# Nanobody mutations against a Pedobacter response regulator

The target is a response regulator from Pedobacter, possibly just one domain of the protein.

Target sequence: MRKEIFLIDDDEYSLFINREIIAEHTDLPIKCFNSGIRGLEYLQSEQSVEQVLLFLDLNMPQMNGWEVLEAISSLDTKTGIQVYILSSSVDIKDQLRAQDHNLVKEYILKPLESEVAKNILT

The binding site is mostly helical, with a short strand beside the helices, and mixes hydrophobic and charged side chains. The binder is a nanobody, numbered sequentially along its chain.

Starting sequence: QVQLQESGGGLVQPGGSLRLSCAASGRIGGSYEFSWFRQAPGKEREFVAVASWSGGSTFYADSVQGRFTVSRDDAKNTVYLQMNSLKPEDTAVYYCAIMIEDDLGVLDFYWGQGTQVTVSA

Here is the predicted structure of the unmutated complex.
């Protein structure tokens, strides 16, 4: 099975740190995008990946994380996408919305802790 | 594949200066950005400075603003951190990092192994 990890976050510092934490617990390829649009374009064009674990930030300019989730549901792809929201938002509305979304496996508050990443990736 | 080699760390007295260097080697194509981070004992890794690829823009953490200067030499794929007026609070392992964007918008990240800076009387 060809499985990869994607991170989408407009905060490049968060991308640096979270990629390093995830890489401690897996040898899977990790791809990072600093916008939802970039990540979606890649997913639409790339057909060789069978499974993606997507770590997705909510608060992003131009296309926020919820808009990314909606667009993923409409993608013309056979790739199985599982979403882990990784966000600073403590808003209960965001947490409840994530709980109700069929693609979302977990809502994770930043900062990403190494033990949380380990539990997801192993 | 990109590798980063930091140098220039060491022991210095308060008020002194050090210049760190980080040379990147390997496949470096497209747009890229150099950053410096540091980690003091018992603390989380924190941002220090970035030298953006576009136009030489720089940005600094508040704790080092006015004392540290980041610069880059694109011909040598090297970033520098000039650290002046050093304080004991600046004691840390300093890490160089590079972010590279490929033609598909994928960001690749590489960290150096770090160089120790110790500010002590």
């Amino acid at each position: 099975m060809r499985k990869e990890i994607f991170l989408i976050d407009d905060d490049e510092y968060s991308l640096f740190i979270n990629r390093e934490i995830i890489a401690e617990h897996t040898d899977l390829p990790i791809k990072c995008f600093n916008s939802g649009i970039r990540g979606l374009e890649y997913l639409q064009s790339e057909q060789s990946v069978e499974q993606v674990l997507l770590f997705l930030d909510l608060n992003m300019p131009q296309m926020n994380g919820w808009e990314v989730l909606e667009a993923i549901s409409s993608l013309d792809t056979k790739t199985g996408i599982q979403v882990y929201i990784l966000s600073s938002s403590v808003d209960i509305k965001d947490q409840l919305r994530a709980q109700d979304h069929n693609l979302v496996k977990e809502y994770i508050l930043k900062p990403l802790e190494s033990e949380v990443a380990k539990n997801i990736l192993t | 594949q990109v590798q980063l080699q930091e140098s220039g760390g060491g022991l210095v007295q308060p008020g002194g200066s050090l210049r760190l260097s980080c040379a990147a080697s390997g496949r470096i194509g497209g747009s890229y950005e150099f950053s410096w981070f540091r980690q003091a004992p018992g603390k989380e890794r924190e941002f220090v400075a970035v030298a953006s690829w576009s136009g030489g823009s720089t940005f600094y953490a508040d704790s080092v603003q006015g004392r540290f200067t980041v610069s880059r030499d694109d011909a040598k794929n090297t970033v520098y951190l000039q650290m002046n007026s050093l304080k004991p609070e600046d004691t840390a392992v300093y890490y160089c990092a590079i972010m590279i964007e490929d033609d598909l918008g994928v960001l690749d990240f590489y960290w150096g192994q770090g160089t120790q800076v110790t500010v002590s009387a």

All structures and binding outcomes here are computed, not measured. Each mutant is compared with the template, the best design so far. Mutated positions always belong to the binder.

## V to I at position 106, L to R at 107, F to W at 109

In CDR3, V106 touches target K31, F33 and Y42. L107 lies against target C32, F33 and N34, with a backbone hydrogen bond to C32, and F109 contacts target L15, F16, R19 and C32. What happens when all three change?

Result: Predicted binding is much weaker, with no reliable pose. Added bulk and charge may disrupt this largely hydrophobic patch, but no single mutation can be blamed.

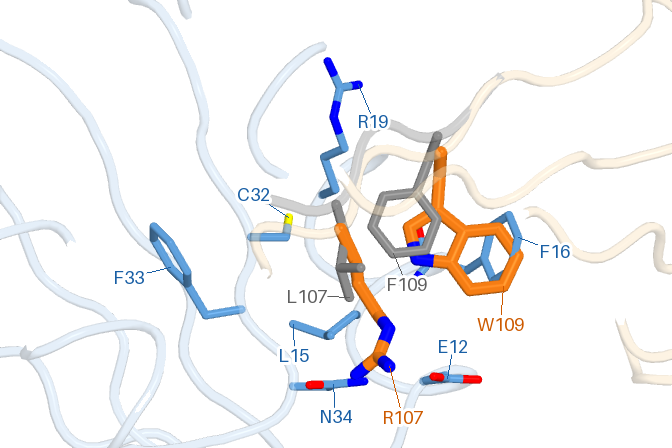
Mutations at 107 and 109, overlaid on the earlier pose near target F16 and C32, with old side chains gray, new ones orange and target residues blue. Dashes in these pictures mark polar contacts in a single prediction; the text goes by what most predictions agree on, which may be fewer bonds.

## L to R at position 104

L104 in CDR3 rests on target Y42. How does a long, positive side chain fare here?

Result: The mutant ranks higher and becomes the template. R104 keeps the Y42 contact and adds a hydrogen bond to target S45 and a salt bridge to target E46, which plausibly explain the gain.

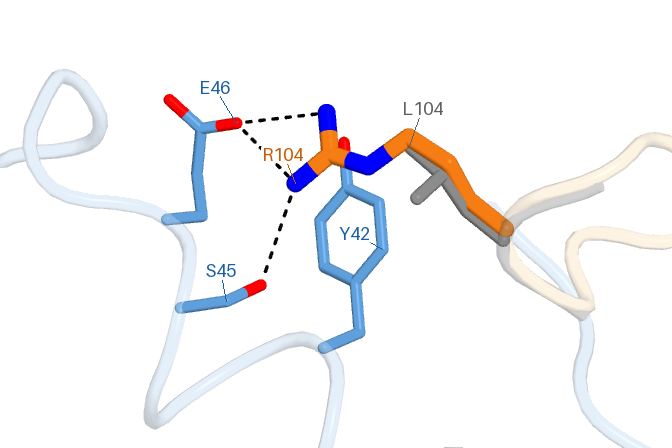
L to R at position 104, with target Y42, S45 and E46.

## S to Y at position 52

S52 in CDR2 makes no lasting target contact. Does an aromatic ring change anything?

Result: Predicted binding is essentially unchanged, and the template stays. Y52 does not engage the target either.

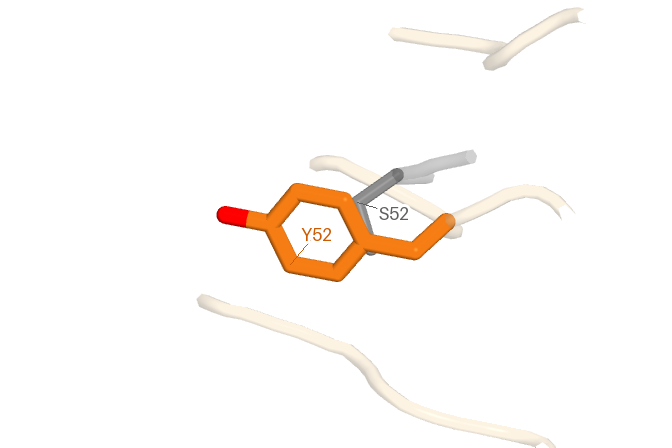
S to Y at position 52, with no target residue close enough to draw.

## E to A at position 33

Binder E33 in CDR1 sits near target E12, another negative residue. What does shortening it to alanine do?

Result: The mutation is predicted to improve binding greatly and joins the template. A33 only grazes target E12 and F16, but binder S35 and V50 now reach F16, and F37 reaches target I17, although W111 leaves F16. Removing the repulsion probably lets this face settle against the helix.

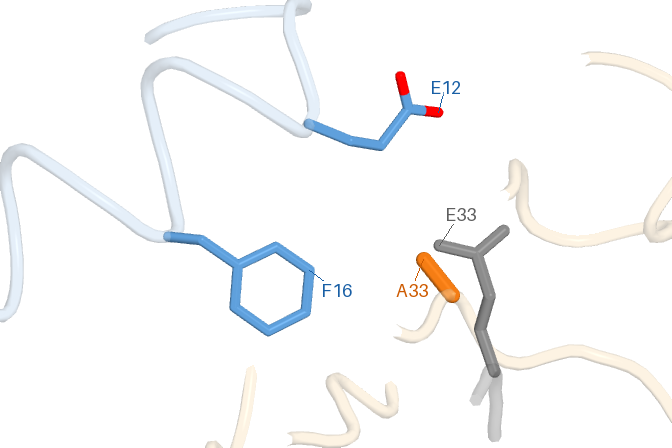
E to A at position 33, with target E12 and F16.

## F to W at position 34, S to Y at 52, W to S at 53

Binder F34 brushes target F16, S52 brushes target E12, and W53 lies against E12. Can the bulk be redistributed?

Result: Predicted binding is sharply reduced. Y52 hydrogen-bonds to E12, but W34 and S53 make no lasting contact. Binder V50 loses target F16, which W111 regains, and M99 and L107 lose target L15. The nanobody seems to shift, for reasons these combined mutations cannot separate.

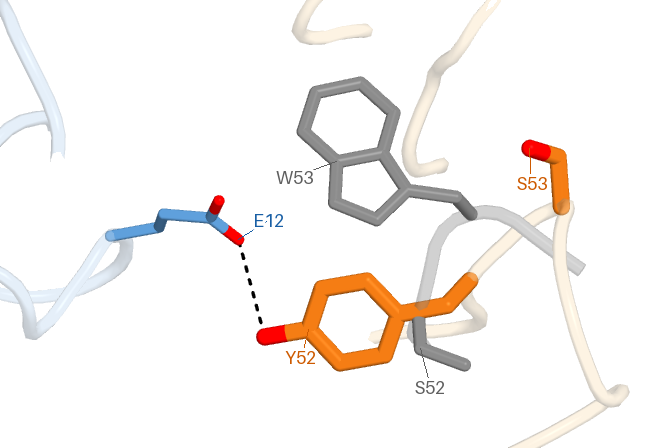
Mutations at 52 and 53 near target E12, with the old binder overlaid on the new pose.

## S to Y at position 52, with A33 present

In the current template, S52 just reaches target E12. How does tyrosine alone fare now?

Result: The mutant ranks far lower. Y52 presses on E12, and the same V50, M99 and L107 contacts disappear, so this mutation could account for much of the previous loss. A ring that was harmless with E33 present apparently no longer fits the closer interface.

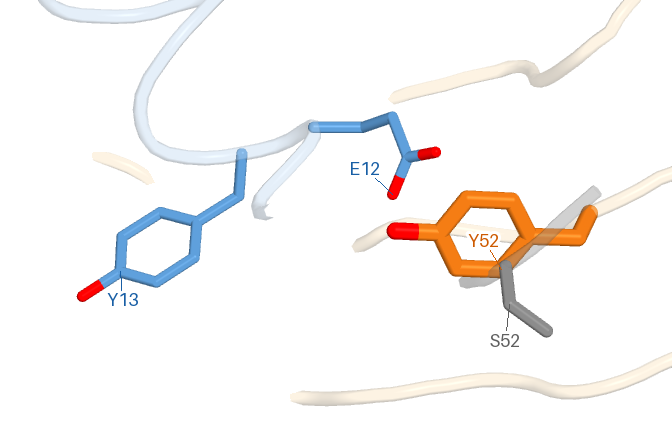
S to Y at position 52, with target E12 and Y13.

## L to S at position 107

L107 now touches target L15, C32, F33 and N34, and bonds to the C32 backbone. What follows from a small, polar replacement?

Result: Predicted binding is much weaker. S107 keeps the backbone bond but touches only C32. Binder W53 and W111 also lose contacts, and binder E44 approaches the like-charged target E24. Leucine's hydrophobic bulk appears to supply something the backbone bond cannot.

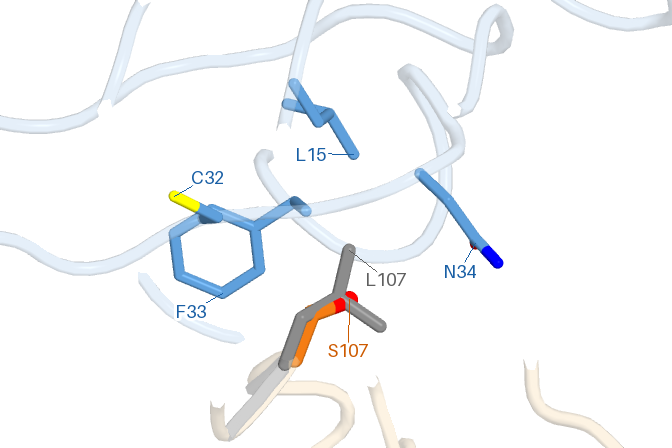
L to S at position 107, with target L15, C32, F33 and N34.

## I to L at position 98

I98 in CDR3 has only marginal contact with target F16. Does its isomer behave differently?

Result: The mutation is predicted to impair binding. L98 grazes F16 just as before, so the contacts offer no explanation.

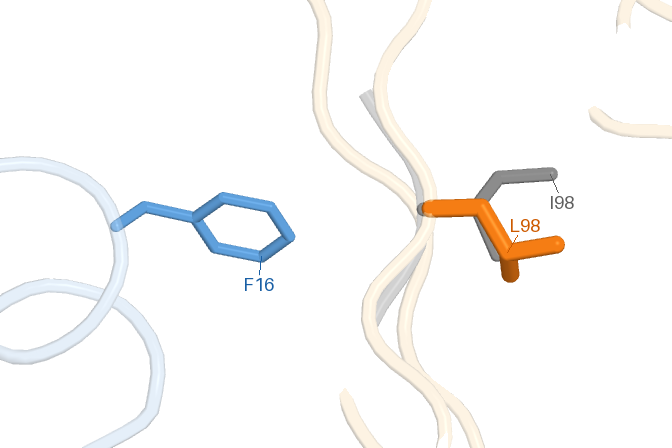
I to L at position 98, with target F16.

## W to G at position 53

W53 in CDR2 leans on target E12. What happens without its side chain?

Result: The mutant ranks about level with the template, which is kept. G53 hydrogen-bonds to E12 through its backbone, while L107 loses target L15. The large ring seems dispensable, perhaps because the new bond compensates.

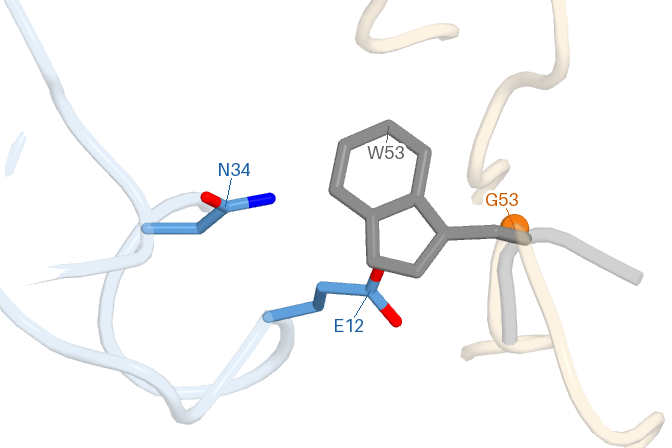
W to G at position 53, with target E12 and N34.

## F to I at position 34

Binder F34 makes only glancing contact with target F16. How does a branched hydrophobic residue compare?

Result: Predicted binding is reduced, although I34 makes the same light contact. The cause may lie in the nanobody's own packing, but the contacts do not show it.

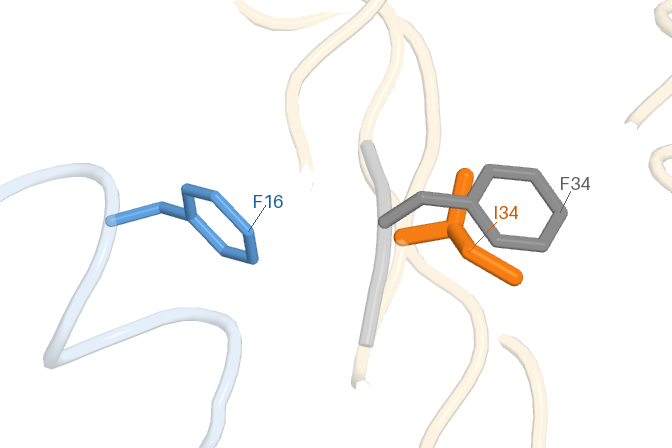
F to I at position 34, with target F16.

## G to P at position 30, S to Y at 52, W to S at 53

G30 in CDR1 has no stable target contact, while S52 grazes target E12 and W53 rests on it. What does this combination do?

Result: It ranks far worse. Y52 touches and hydrogen-bonds to E12, while P30 and S53 stay clear of the target. Binder F37, V50 and M99 lose target I17, F16 and L15, respectively, though W111 regains F16. Y52 is the likely cause, given its effect alone on this template.

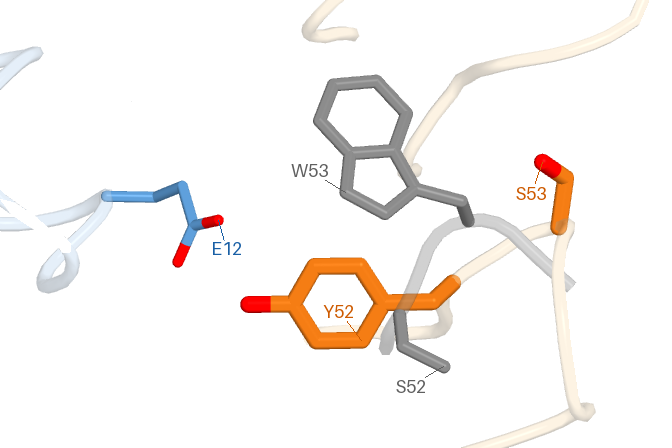
Mutations at 52 and 53 beside target E12, with the old binder placed on the new pose.

## Y to P at position 32, W to S at 53, D to N at 108

Binder Y32 and D108 have no lasting target contacts, and W53 lies on target E12. How does this trio compare?

Result: Predicted binding is improved, and all three mutations enter the template. S53 hydrogen-bonds to E12 through both backbone and side chain, while P32 and N108 remain out of contact. Binder F37 trades target I17 for E20, L107 loses target L15, and E44 nears target E24. The new bonds may help, and seem to require that position 52 stay small, but no mutation is isolated.

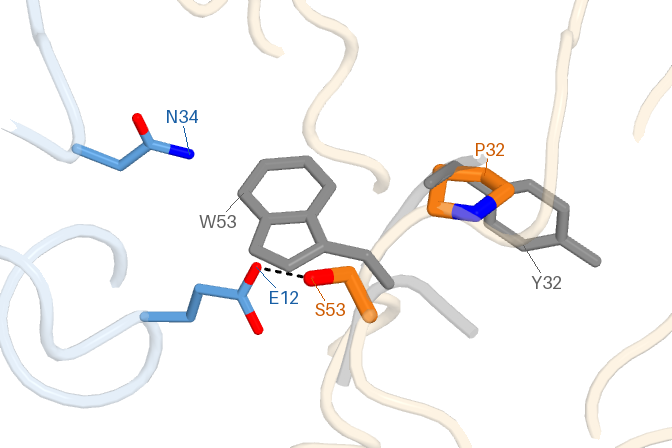
Mutations at 32 and 53, with target E12 and N34.

## L to T at position 107

L107 covers target C32, F33 and N34, alongside its backbone bond. What does threonine do here?

Result: Predicted binding is far weaker. Like serine, T107 retains the bond but touches only C32, suggesting that it too is too short and polar to cover the patch.

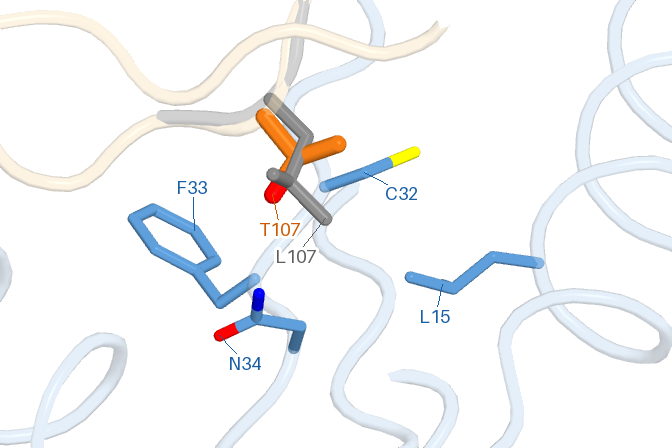
L to T at position 107, with target L15, C32, F33 and N34.

## A to K at position 33, S to Y at 53, M to L at 99

Binder A33 touches target E12 and F16, S53 bonds to E12, and M99 contacts target E12, L15 and F16. What is the effect of changing all three?

Result: The mutant ranks much lower. K33 forms a salt bridge with E12 but loses F16, Y53 makes no lasting contact, and L99 loses L15. Binder F37 and F47 also give up contacts. The salt bridge apparently cannot offset these losses, though each mutation's share is unknown.

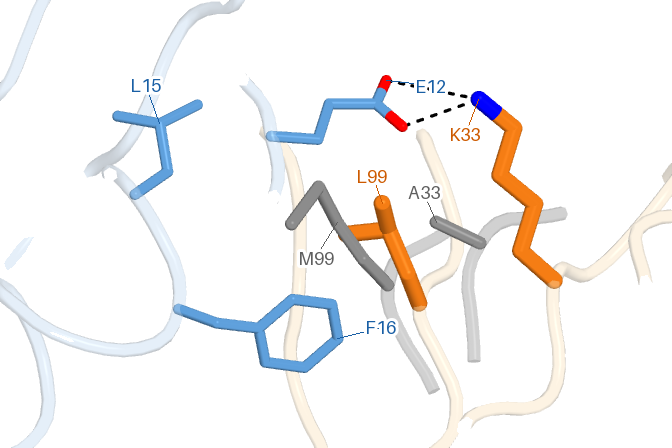
Mutations at 33 and 99, with target E12, L15 and F16.

## R to L at position 104

R104 rests on target Y42 and pairs with target E46. What does restoring leucine do?

Result: Predicted binding is about the same, so R104 stays. L104 keeps Y42 and loses the salt bridge. Arginine's earlier advantage therefore seems to depend on the rest of the interface.

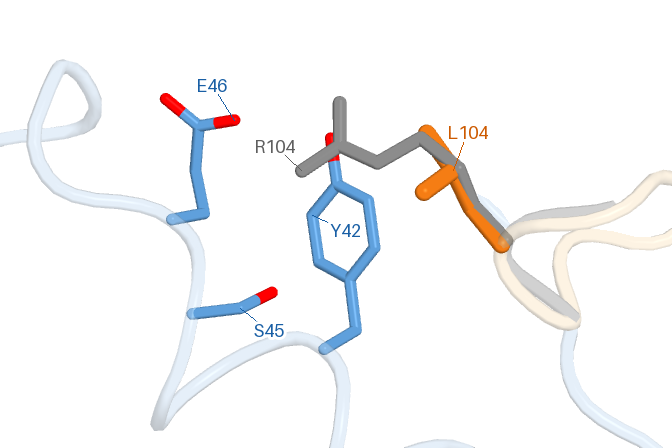
R to L at position 104, with target Y42, S45 and E46.

## F to S at position 34, V to W at 50, F to N at 59

Binder F34 grazes target F16. In CDR2, V50 touches target Y13 and F16, and F59 touches Y13. How do these replacements fare together?

Result: They are predicted to impair binding severely. S34 loses contact, W50 additionally reaches target E12, N59 still touches Y13, and M99 loses target L15. Crowding at 50 or the loss of either phenylalanine could be responsible.

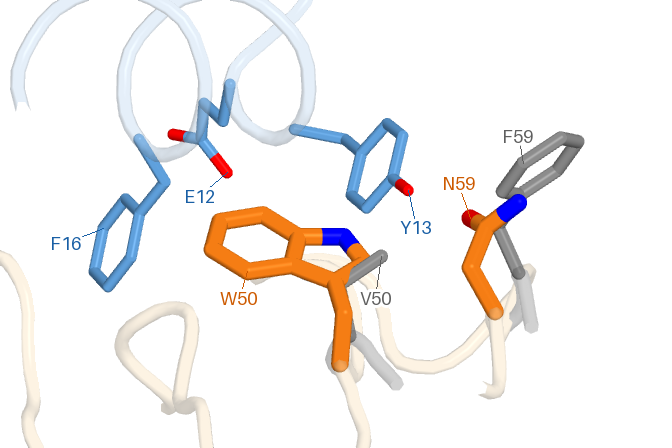
Mutations at 50 and 59, with target E12, Y13 and F16.

## M to Y at position 99

M99 in CDR3 spans target E12, L15 and F16. How does tyrosine compare?

Result: The mutant ranks far worse. Y99 adds a hydrogen bond to E12 but, like L99, misses L15. Flexible methionine probably fits this space better than a ring or a branched chain.

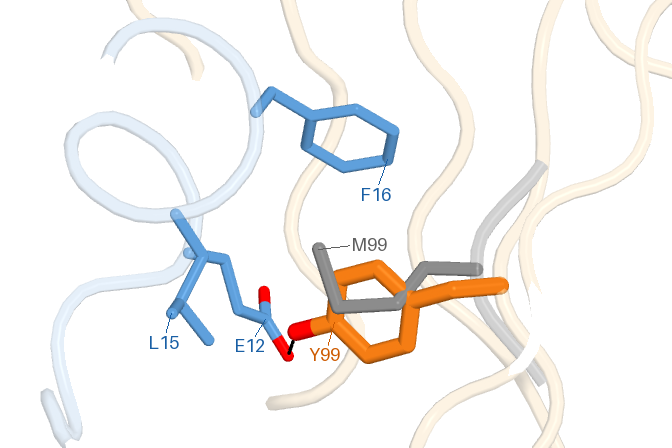
M to Y at position 99, with target E12, L15 and F16.

## What the predictions favor

The best design carries five mutations: Y to P at position 32, E to A at 33, W to S at 53, L to R at 104 and D to N at 108. Its modelled interface is confident, and its predicted binding is much stronger than at the start.

Final sequence: QVQLQESGGGLVQPGGSLRLSCAASGRIGGSPAFSWFRQAPGKEREFVAVASSSGGSTFYADSVQGRFTVSRDDAKNTVYLQMNSLKPEDTAVYYCAIMIEDDRGVLNFYWGQGTQVTVSA

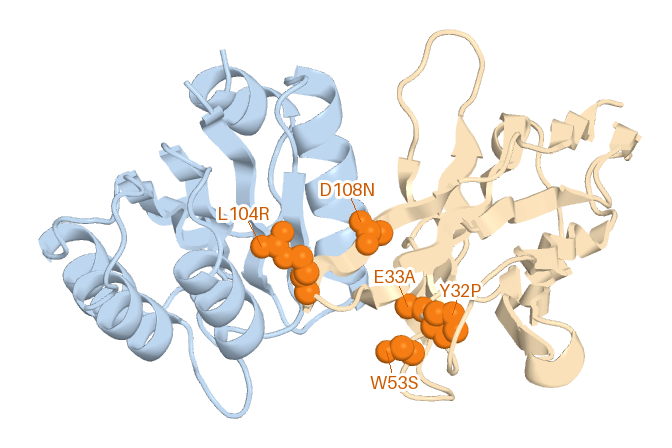
The final complex, with the target pale blue, the binder pale orange and the mutated side chains as orange spheres.

The predictions favor a largely hydrophobic surface around target Y13, L15 and F16, supplied by binder F37, F47, V50, F59, M99 and F109. Along the target strand, they favor hydrophobic V106 and especially L107, whose backbone bond alone is insufficient.

Near target E12, they favor small, uncharged residues: alanine at 33 and serine at 52, with serine or glycine both accommodated at 53. At the edge, binder E101 pairs with target R38, and R104 with target E46, though the latter pair appears optional. Binder F34 and I98 are best kept despite their slight contacts.

The features to avoid are a negative charge at 33, tyrosine at 52 once A33 is present, small polar residues at 107, and any new polar bond that costs hydrophobic packing on the helix.